# Substitutions in a nanobody against a HAD-IA family hydrolase

The target was a HAD-IA family hydrolase from Lactobacillaceae: ATSYYQFEGAQALLRDLKSAGIRLMVGTNGVKKTQLSRLAGSKLDQYFIDCFISEDVGYAKPDERFFAPIKHKYADMSFQNTVMVGDRLQSDILGANQAGLKSIWYNPQQIAVDAPIKPTAVAHSYDQLRELML

The starting nanobody, numbered sequentially along its chain, was: QVQLQESGGGLVQAGGSLRLSCAASGRTSILTKMGWFRQAPGKEREFVAAVLVRIGVTYNADSVKGRFTISRDNAKNTVSLQMNSLKPEDTAVYYCAARSKFDRDFNFYPYWGQGTQVTVSS

The predicted pose of the binder on its target:
Amino acid sequence: ATSYYQFEGAQALLRDLKSAGIRLMVGTNGVKKTQLSRLAGSKLDQYFIDCFISEDVGYAKPDERFFAPIKHKYADMSFQNTVMVGDRLQSDILGANQAGLKSIWYNPQQIAVDAPIKPTAVAHSYDQLRELML
Amino acid sequence: QVQLQESGGGLVQAGGSLRLSCAASGRTSILTKMGWFRQAPGKEREFVAAVLVRIGVTYNADSVKGRFTISRDNAKNTVSLQMNSLKPEDTAVYYCAARSKFDRDFNFYPYWGQGTQVTVSS
Repeated sequence: ATSYYQFEGAQALLRDLKSAGIRLMVGTNGVKKTQLSRLAGSKLDQYFIDCFISEDVGYAKPDERFFAPIKHKYADMSFQNTVMVGDRLQSDILGANQAGLKSIWYNPQQIAVDAPIKPTAVAHSYDQLRELML
Repeated sequence: QVQLQESGGGLVQAGGSLRLSCAASGRTSILTKMGWFRQAPGKEREFVAAVLVRIGVTYNADSVKGRFTISRDNAKNTVSLQMNSLKPEDTAVYYCAARSKFDRDFNFYPYWGQGTQVTVSS
């Protein structure tokens, strides 16, 4: 899939989420230098108030300790007010669930899985994400 | 095409608790957000709390944070507001409100109940 098309749809959604007063943060696995370069090059960095990368944190998703510095910095985070959106069931969704957060599995290819990992909700498109979050 | 009915209002002494309920009926499958507003005499209507219907994420106004809890029962299309540690300044008419997936303004609520009076005596 081309990143340009996904990039355009993501920008519109992120803009609407920010305008609705939702705090947006990035939580990603990877090397800090590479991830910061991707974020800046994508023009999406303007929508996020913070970025947490596994190299800096010292733990990678799905390890729940990946989320510990986020919860420390944003002490009002709770199961009731926070949701992790991710496309990797075994990483993003499992990690968020174990960290006591709600989760949305972004699954645009509608992949069927035989795993016991249960997201709070599933979205197959940016329109469905919009319906869940706005 | 969506009707909202509040219940549970009344008179309560300061420091007490009250639970409001809002039942939604009609074409409720289109709703994405439900919440509570309040209006004291001579004041503008103000936001109290809301919940995103499908994922259960909640929002509270700062003035009620820690004291009021919004919750939802999906099976009954009901949203409740648990109000603890009530103060005389919480006295107002409380309105249930909702918005749908068709509404483009994210702070616009086209559906409103008729309101229920909450009076907190000192």

All structures and all effects of sequence changes were computed predictions, not measurements.

## 1. L52Q/Y59F/R99Y

Introducing L52Q/Y59F/R99Y gave a large decline in predicted binding from the starting design. Binder L52 had rested against target M133 and L134, binder Y59 had grazed target I22 and M133, and binder R99 had hydrogen-bonded to the backbone of target L134. The variant could not be placed reliably, so its contacts were unknown.

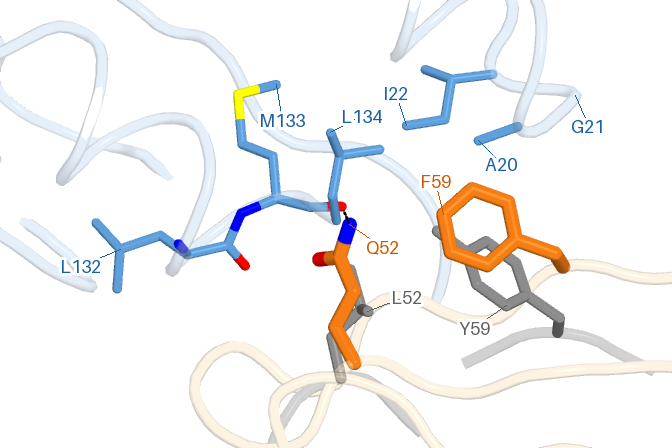
L52Q/Y59F near target I22, M133 and L134, with old side chains gray, new ones orange and target residues blue. In every panel, a dashed line is a polar contact in that particular model; the text follows the consensus of the predictions, so the two can differ.

## 2. R99Y

The binder bearing R99Y alone was predicted to stick worse than the starting design, still the current lead. No dependable pose emerged. A rigid tyrosine probably could not replace the flexible, positive arginine as a hydrogen-bond donor to the backbone of target L134.

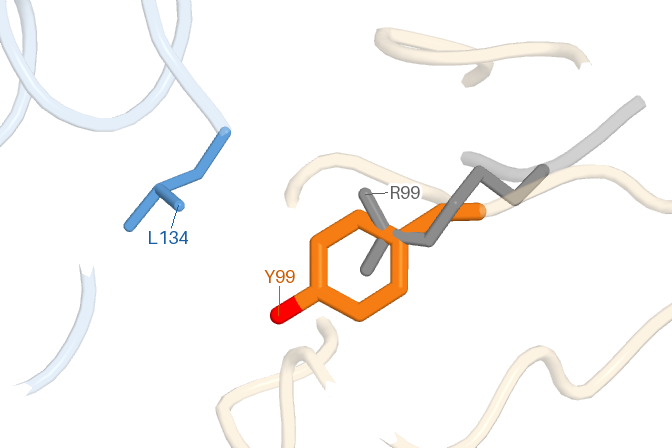
R99Y beside target L134.

## 3. L52M/I55M/R99F

Predicted binding with L52M/I55M/R99F worsened sharply, and the pose was uncertain. Binder I55 had nestled against target I104, T120 and L132. The methionines kept positions 52 and 55 hydrophobic but changed their shape, while phenylalanine removed the side-chain donor at 99. Any of these could have contributed.

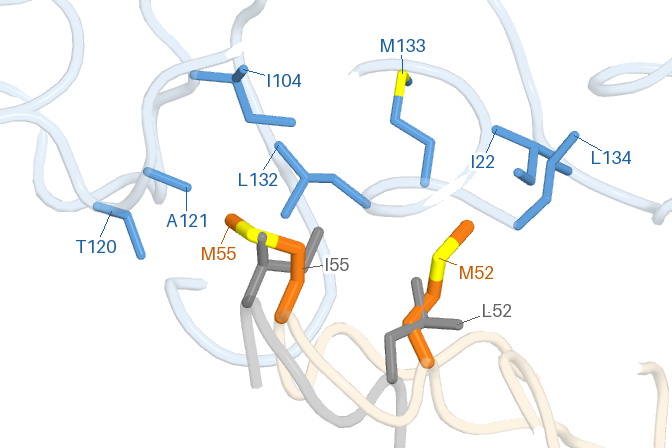
L52M/I55M among target I104, T120, L132, M133 and L134.

## 4. T32A/R54G/F106S

With T32A/R54G/F106S in place, the binder was predicted to fall far short of the current lead. Binder R54 had formed a salt bridge with target E131, binder F106 had covered target D16, A20 and L134, and binder T32 had made only glancing contact. Shrinking all three plausibly removed too much interacting surface, though there was no trustworthy pose to confirm it.

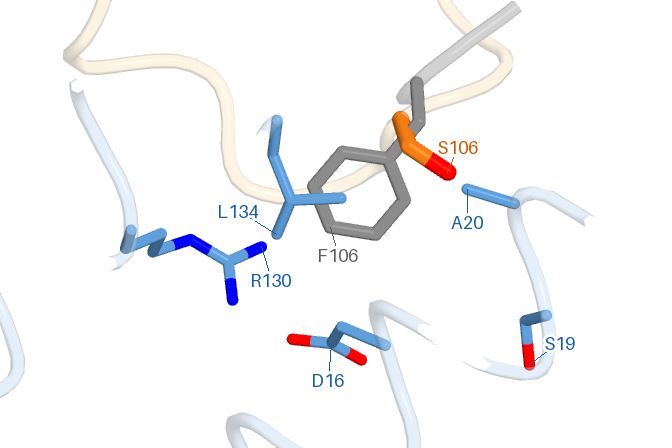
F106S near target D16, A20 and L134.

## 5. T32N/V57I/F106P

Introducing T32N/V57I/F106P improved predicted binding, and this variant became the current lead. Binder N32, with its longer polar side chain, hydrogen-bonded to the backbone of target E131. Binder I57 lay against target N81, T82 and K102, where valine had met N81, V83 and K102. Of phenylalanine's partners, proline kept only target D16.

Elsewhere, binder T58 moved its hydrogen bonds from target Q80 to N81, and binder R104 gained a backbone hydrogen bond to target R130. No single substitution could be credited.

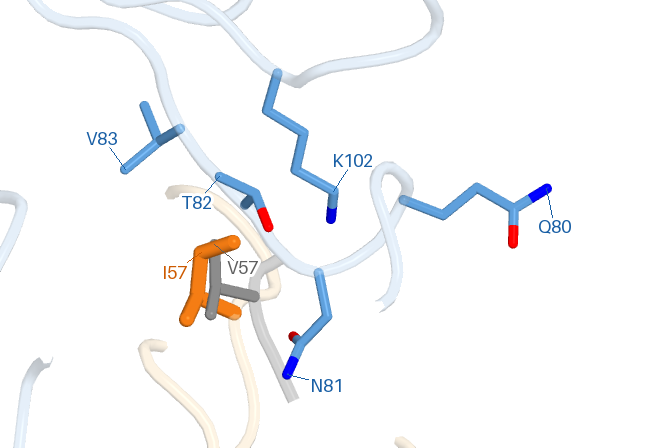
V57I against target N81, T82, V83 and K102.

## 6. R54P/G56S/N107L

The binder bearing R54P/G56S/N107L was predicted to stick far worse than the current lead. The contacts did not explain this: binder position 54 still met target L132, binder S56 made a backbone hydrogen bond to target K102, and binder position 107 stayed peripheral. Adding proline and removing glycine may have strained the CDR2 loop.

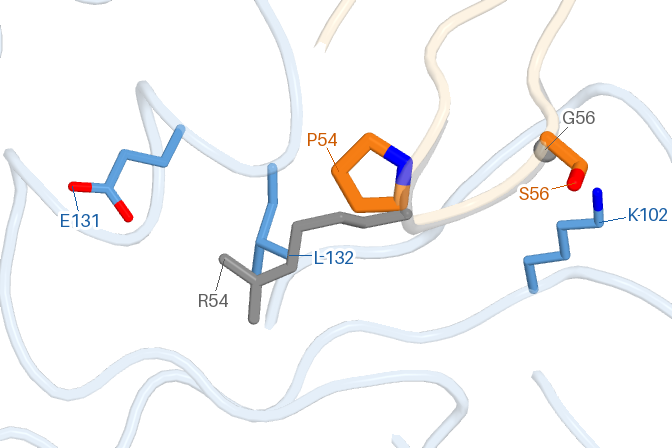
R54P/G56S near target K102, E131 and L132.

## 7. R54Y/R99K/F108Y

Predicted binding with R54Y/R99K/F108Y improved, and all three substitutions were carried forward. Like the arginines in the previous lead, binder Y54 leaned on target L132 and binder K99 hydrogen-bonded to the backbone of target L134. Binder K33 gained a bond to that backbone too, while binder position 108 had no stable contact before or after. An aromatic ring may suit the target leucine, but its effect was not isolated.

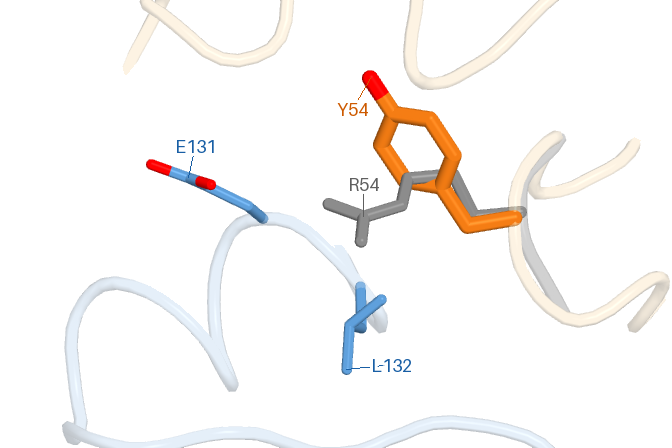
R54Y beside target E131 and L132.

## 8. N32K

With N32K in place, the binder greatly underperformed the current lead in the prediction. Lysine traded asparagine's hydrogen bond to the backbone of target E131 for a salt bridge with that residue. Binder K33 and P106 lost contacts with target L134, and binder R104 lost its bond to target R130. The longer side chain apparently gained a charge pair at its neighbors' expense.

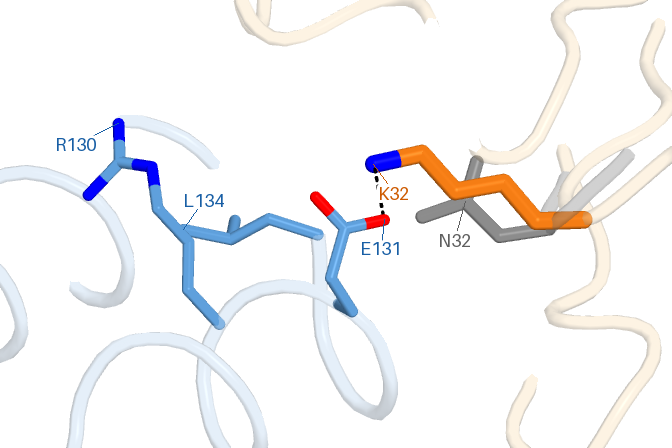
N32K near target R130, E131 and L134.

## 9. L52Y/I57E/R104Y

Introducing L52Y/I57E/R104Y brought a steep decline in predicted binding, with no reliable pose. The substitutions enlarged binder position 52, put a charge where binder I57 had packed, and removed the arginine that formed a salt bridge with target D127. Each was a plausible liability.

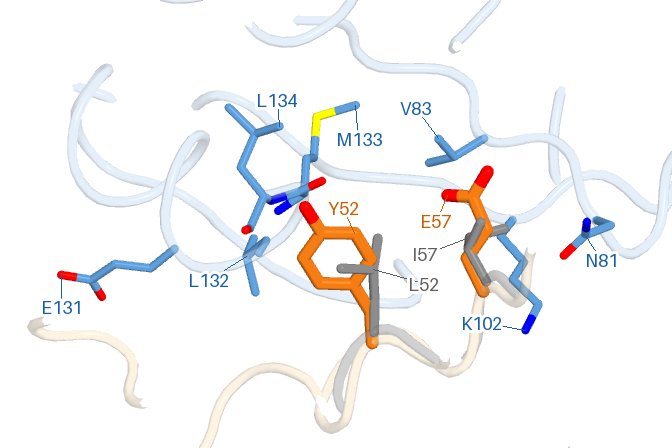
L52Y/I57E laid onto the earlier design's pose, near target N81, K102, M133 and L134.

## 10. I55Y/I57Q/K101Y

The binder bearing I55Y/I57Q/K101Y was expected to stick much worse than the current lead. Its position on the target was unresolved. Both binder isoleucines had supplied compact nonpolar packing, and binder K101 had lain against target E131. Bulky rings and a polar amide may have fitted these sites poorly.

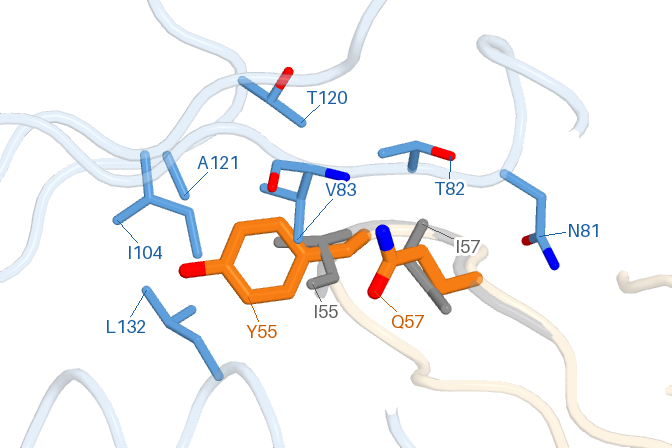
I55Y/I57Q laid onto the earlier design's pose, near target N81, I104, T120 and L132.

## 11. T58F

Predicted binding with T58F held, and the current lead kept threonine. The backbone hydrogen bond to target N81 survived, and the ring added packing on that residue without evident benefit. A main-chain interaction can tolerate very different side chains, which probably explained the result.

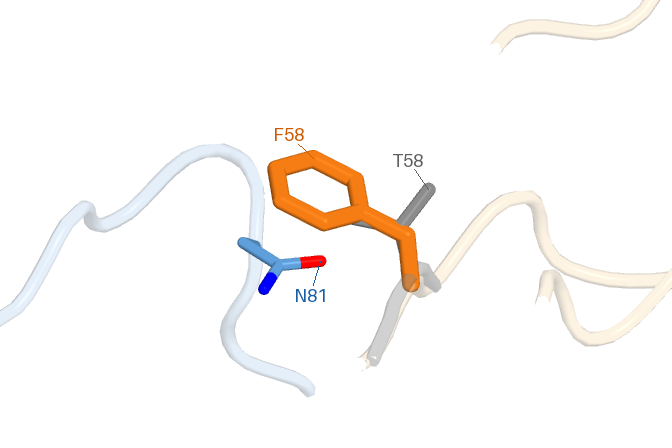
T58F beside target N81.

## 12. L52Y

With L52Y alone in place, the binder fell far below the current lead in predicted binding. Tyrosine kept leucine's contacts with target M133 and L134 and added a hydrogen bond to the M133 backbone. However, binder I55 lost target T120, binder Y59 lost target I22, and binder K33 lost its bond to target L134. The larger ring seemed to disturb the surrounding fit.

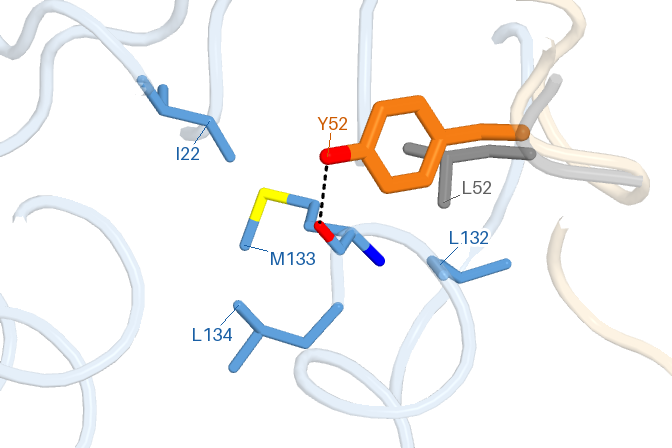
L52Y among target I22, L132, M133 and L134.

## 13. N32T/Y54K/R104T

Introducing N32T/Y54K/R104T lowered predicted binding. Binder T32 touched target E131 without asparagine's hydrogen bond, while binder K54 still met target L132. Binder T104 kept the backbone bond to target R130 and removed a like-charge pairing with it, but gave up the salt bridge to target D127. The lost polar interactions may have outweighed that relief.

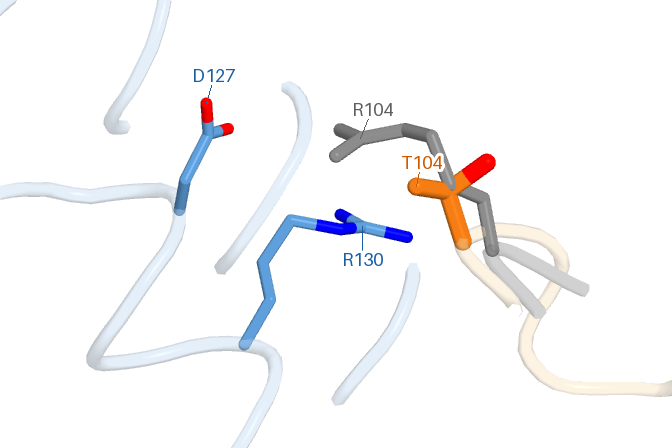
R104T near target D127 and R130.

## 14. Y59I

The binder bearing Y59I was predicted to stick better than the current lead, and replaced it. Tyrosine had touched target I22 and hydrogen-bonded to the backbone of target M133, whereas isoleucine settled against target G21 and I22. A compact hydrophobe apparently suited this spot well enough to offset losing both that bond and the one from binder K33 to target L134.

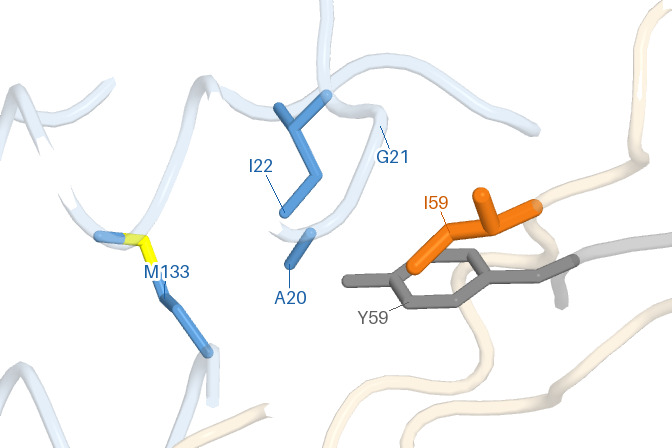
Y59I near target G21, I22 and M133.

## 15. I57V/I59Y/P106F

Modelled binding with I57V/I59Y/P106F, which restored three starting residues, worsened greatly. Binder V57 lost target T82, and binder Y59 left target G21 and I22 and only brushed A20. Binder T58 shifted its hydrogen bonding from target N81 back to Q80. Broader packing by binder F106 and a new salt bridge from binder K65 to target D76 did not compensate, suggesting that the seating of CDR2 mattered more.

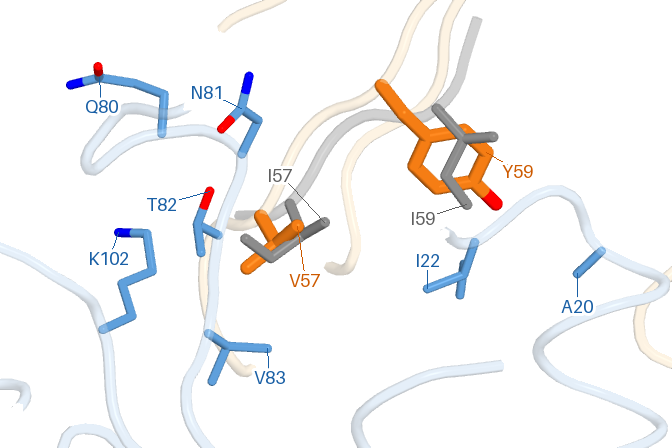
I57V/I59Y near target A20, I22, Q80, N81 and T82.

## 16. L52F/G56L/K101I

With L52F/G56L/K101I in place, the binder was predicted to trail the current lead by a wide margin. No credible pose was found. Binder L52 had sat on target M133, binder G56 had made a backbone hydrogen bond to target K102, and binder K101 had flanked target E131. Extra bulk in CDR2 or the lost positive charge could have been responsible.

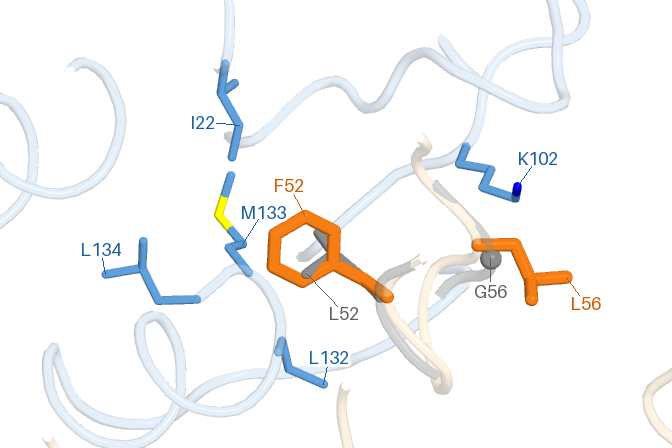
L52F/G56L near target K102, L132 and M133.

## 17. N32D/I57L/R104F

Introducing N32D/I57L/R104F produced a large drop in predicted binding and left the pose in doubt. Aspartate put a negative charge where asparagine had bonded to acidic target E131, and phenylalanine could not form the salt bridge to target D127. Leucine also changed the branching at binder position 57. Poorer charge complementarity was one possible cause.

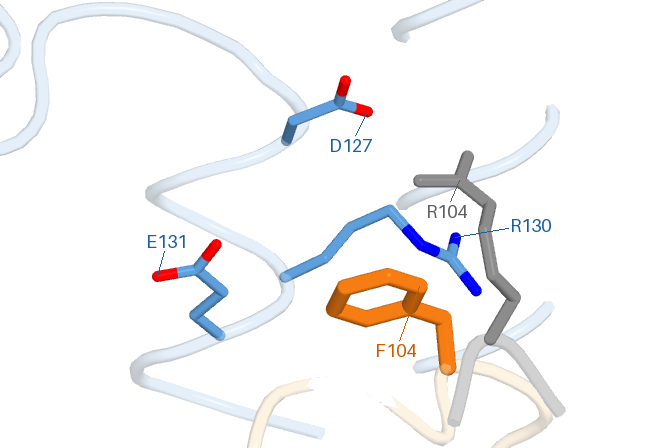
R104F laid onto the earlier design's pose, near target D127, R130 and E131.

## 18. L52E

The binder bearing L52E was predicted to stick far worse than the current lead. Glutamate still met target M133 and also reached target L132, but placing a carboxylate against these nonpolar residues probably carried a desolvation cost. Although some contacts appeared elsewhere, binder I57 lost target K102 and binder K101 lost target E131.

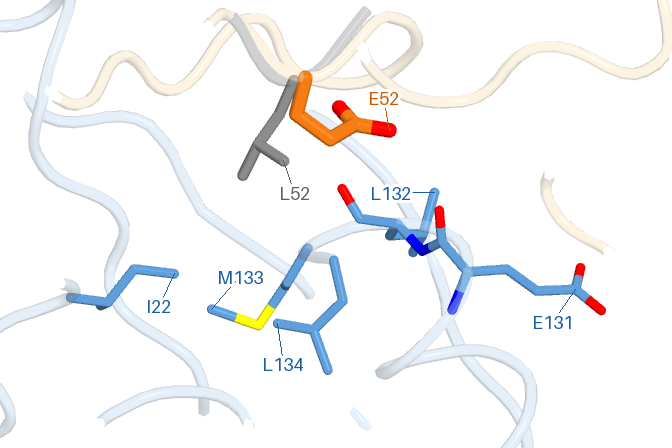
L52E beside target L132, M133 and L134.

## What the predictions favored

The best design was variant 14, which carried T32N/R54Y/V57I/Y59I/R99K/F106P/F108Y. It had a confidently modelled interface and far better predicted binding than the start.

Its sequence was: QVQLQESGGGLVQAGGSLRLSCAASGRTSILNKMGWFRQAPGKEREFVAAVLVYIGITINADSVKGRFTISRDNAKNTVSLQMNSLKPEDTAVYYCAAKSKFDRDPNYYPYWGQGTQVTVSS

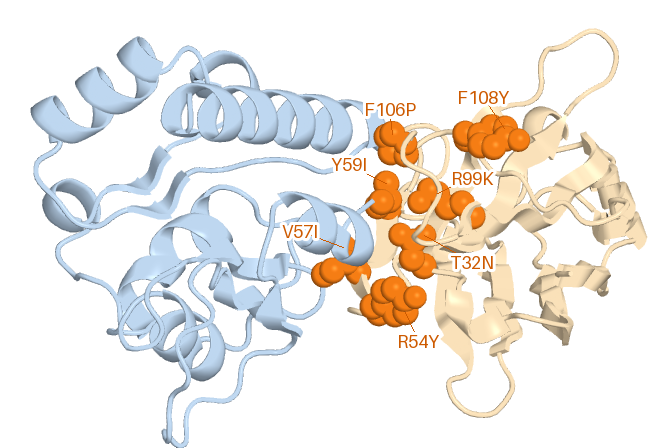
The final complex, with the target pale blue, the binder pale orange and side chains that differ from the start as orange spheres.

The predictions favored a largely hydrophobic CDR2. Binder L52 sat on target M133, binder Y54 and I55 on target L132, binder I57 on target N81 to V83, and binder I59 on target G21 and I22. Backbone hydrogen bonds from binder I55, G56 and T58 to target K102 and N81 accompanied this packing. The clearest preferences were for leucine at 52 and isoleucine at 59, while position 58 accepted either threonine or phenylalanine.

Along the target's C-terminal stretch, the predictions favored hydrogen-bond donors and well-placed positive charges: a neutral asparagine at binder position 32 for the backbone of target E131, and lysine or arginine at 99 for that of target L134. Binder K101 beside target E131, R104 beside target D127 and P106 beside target D16 completed the main contacts, though they were tested only in combinations.

The predictions disfavored tyrosine or glutamate at binder position 52, lysine at 32 and tyrosine at 99, and less certainly extra bulk at 55 and 56. A new hydrogen bond or salt bridge was a poor trade when it unsettled the contacts around it.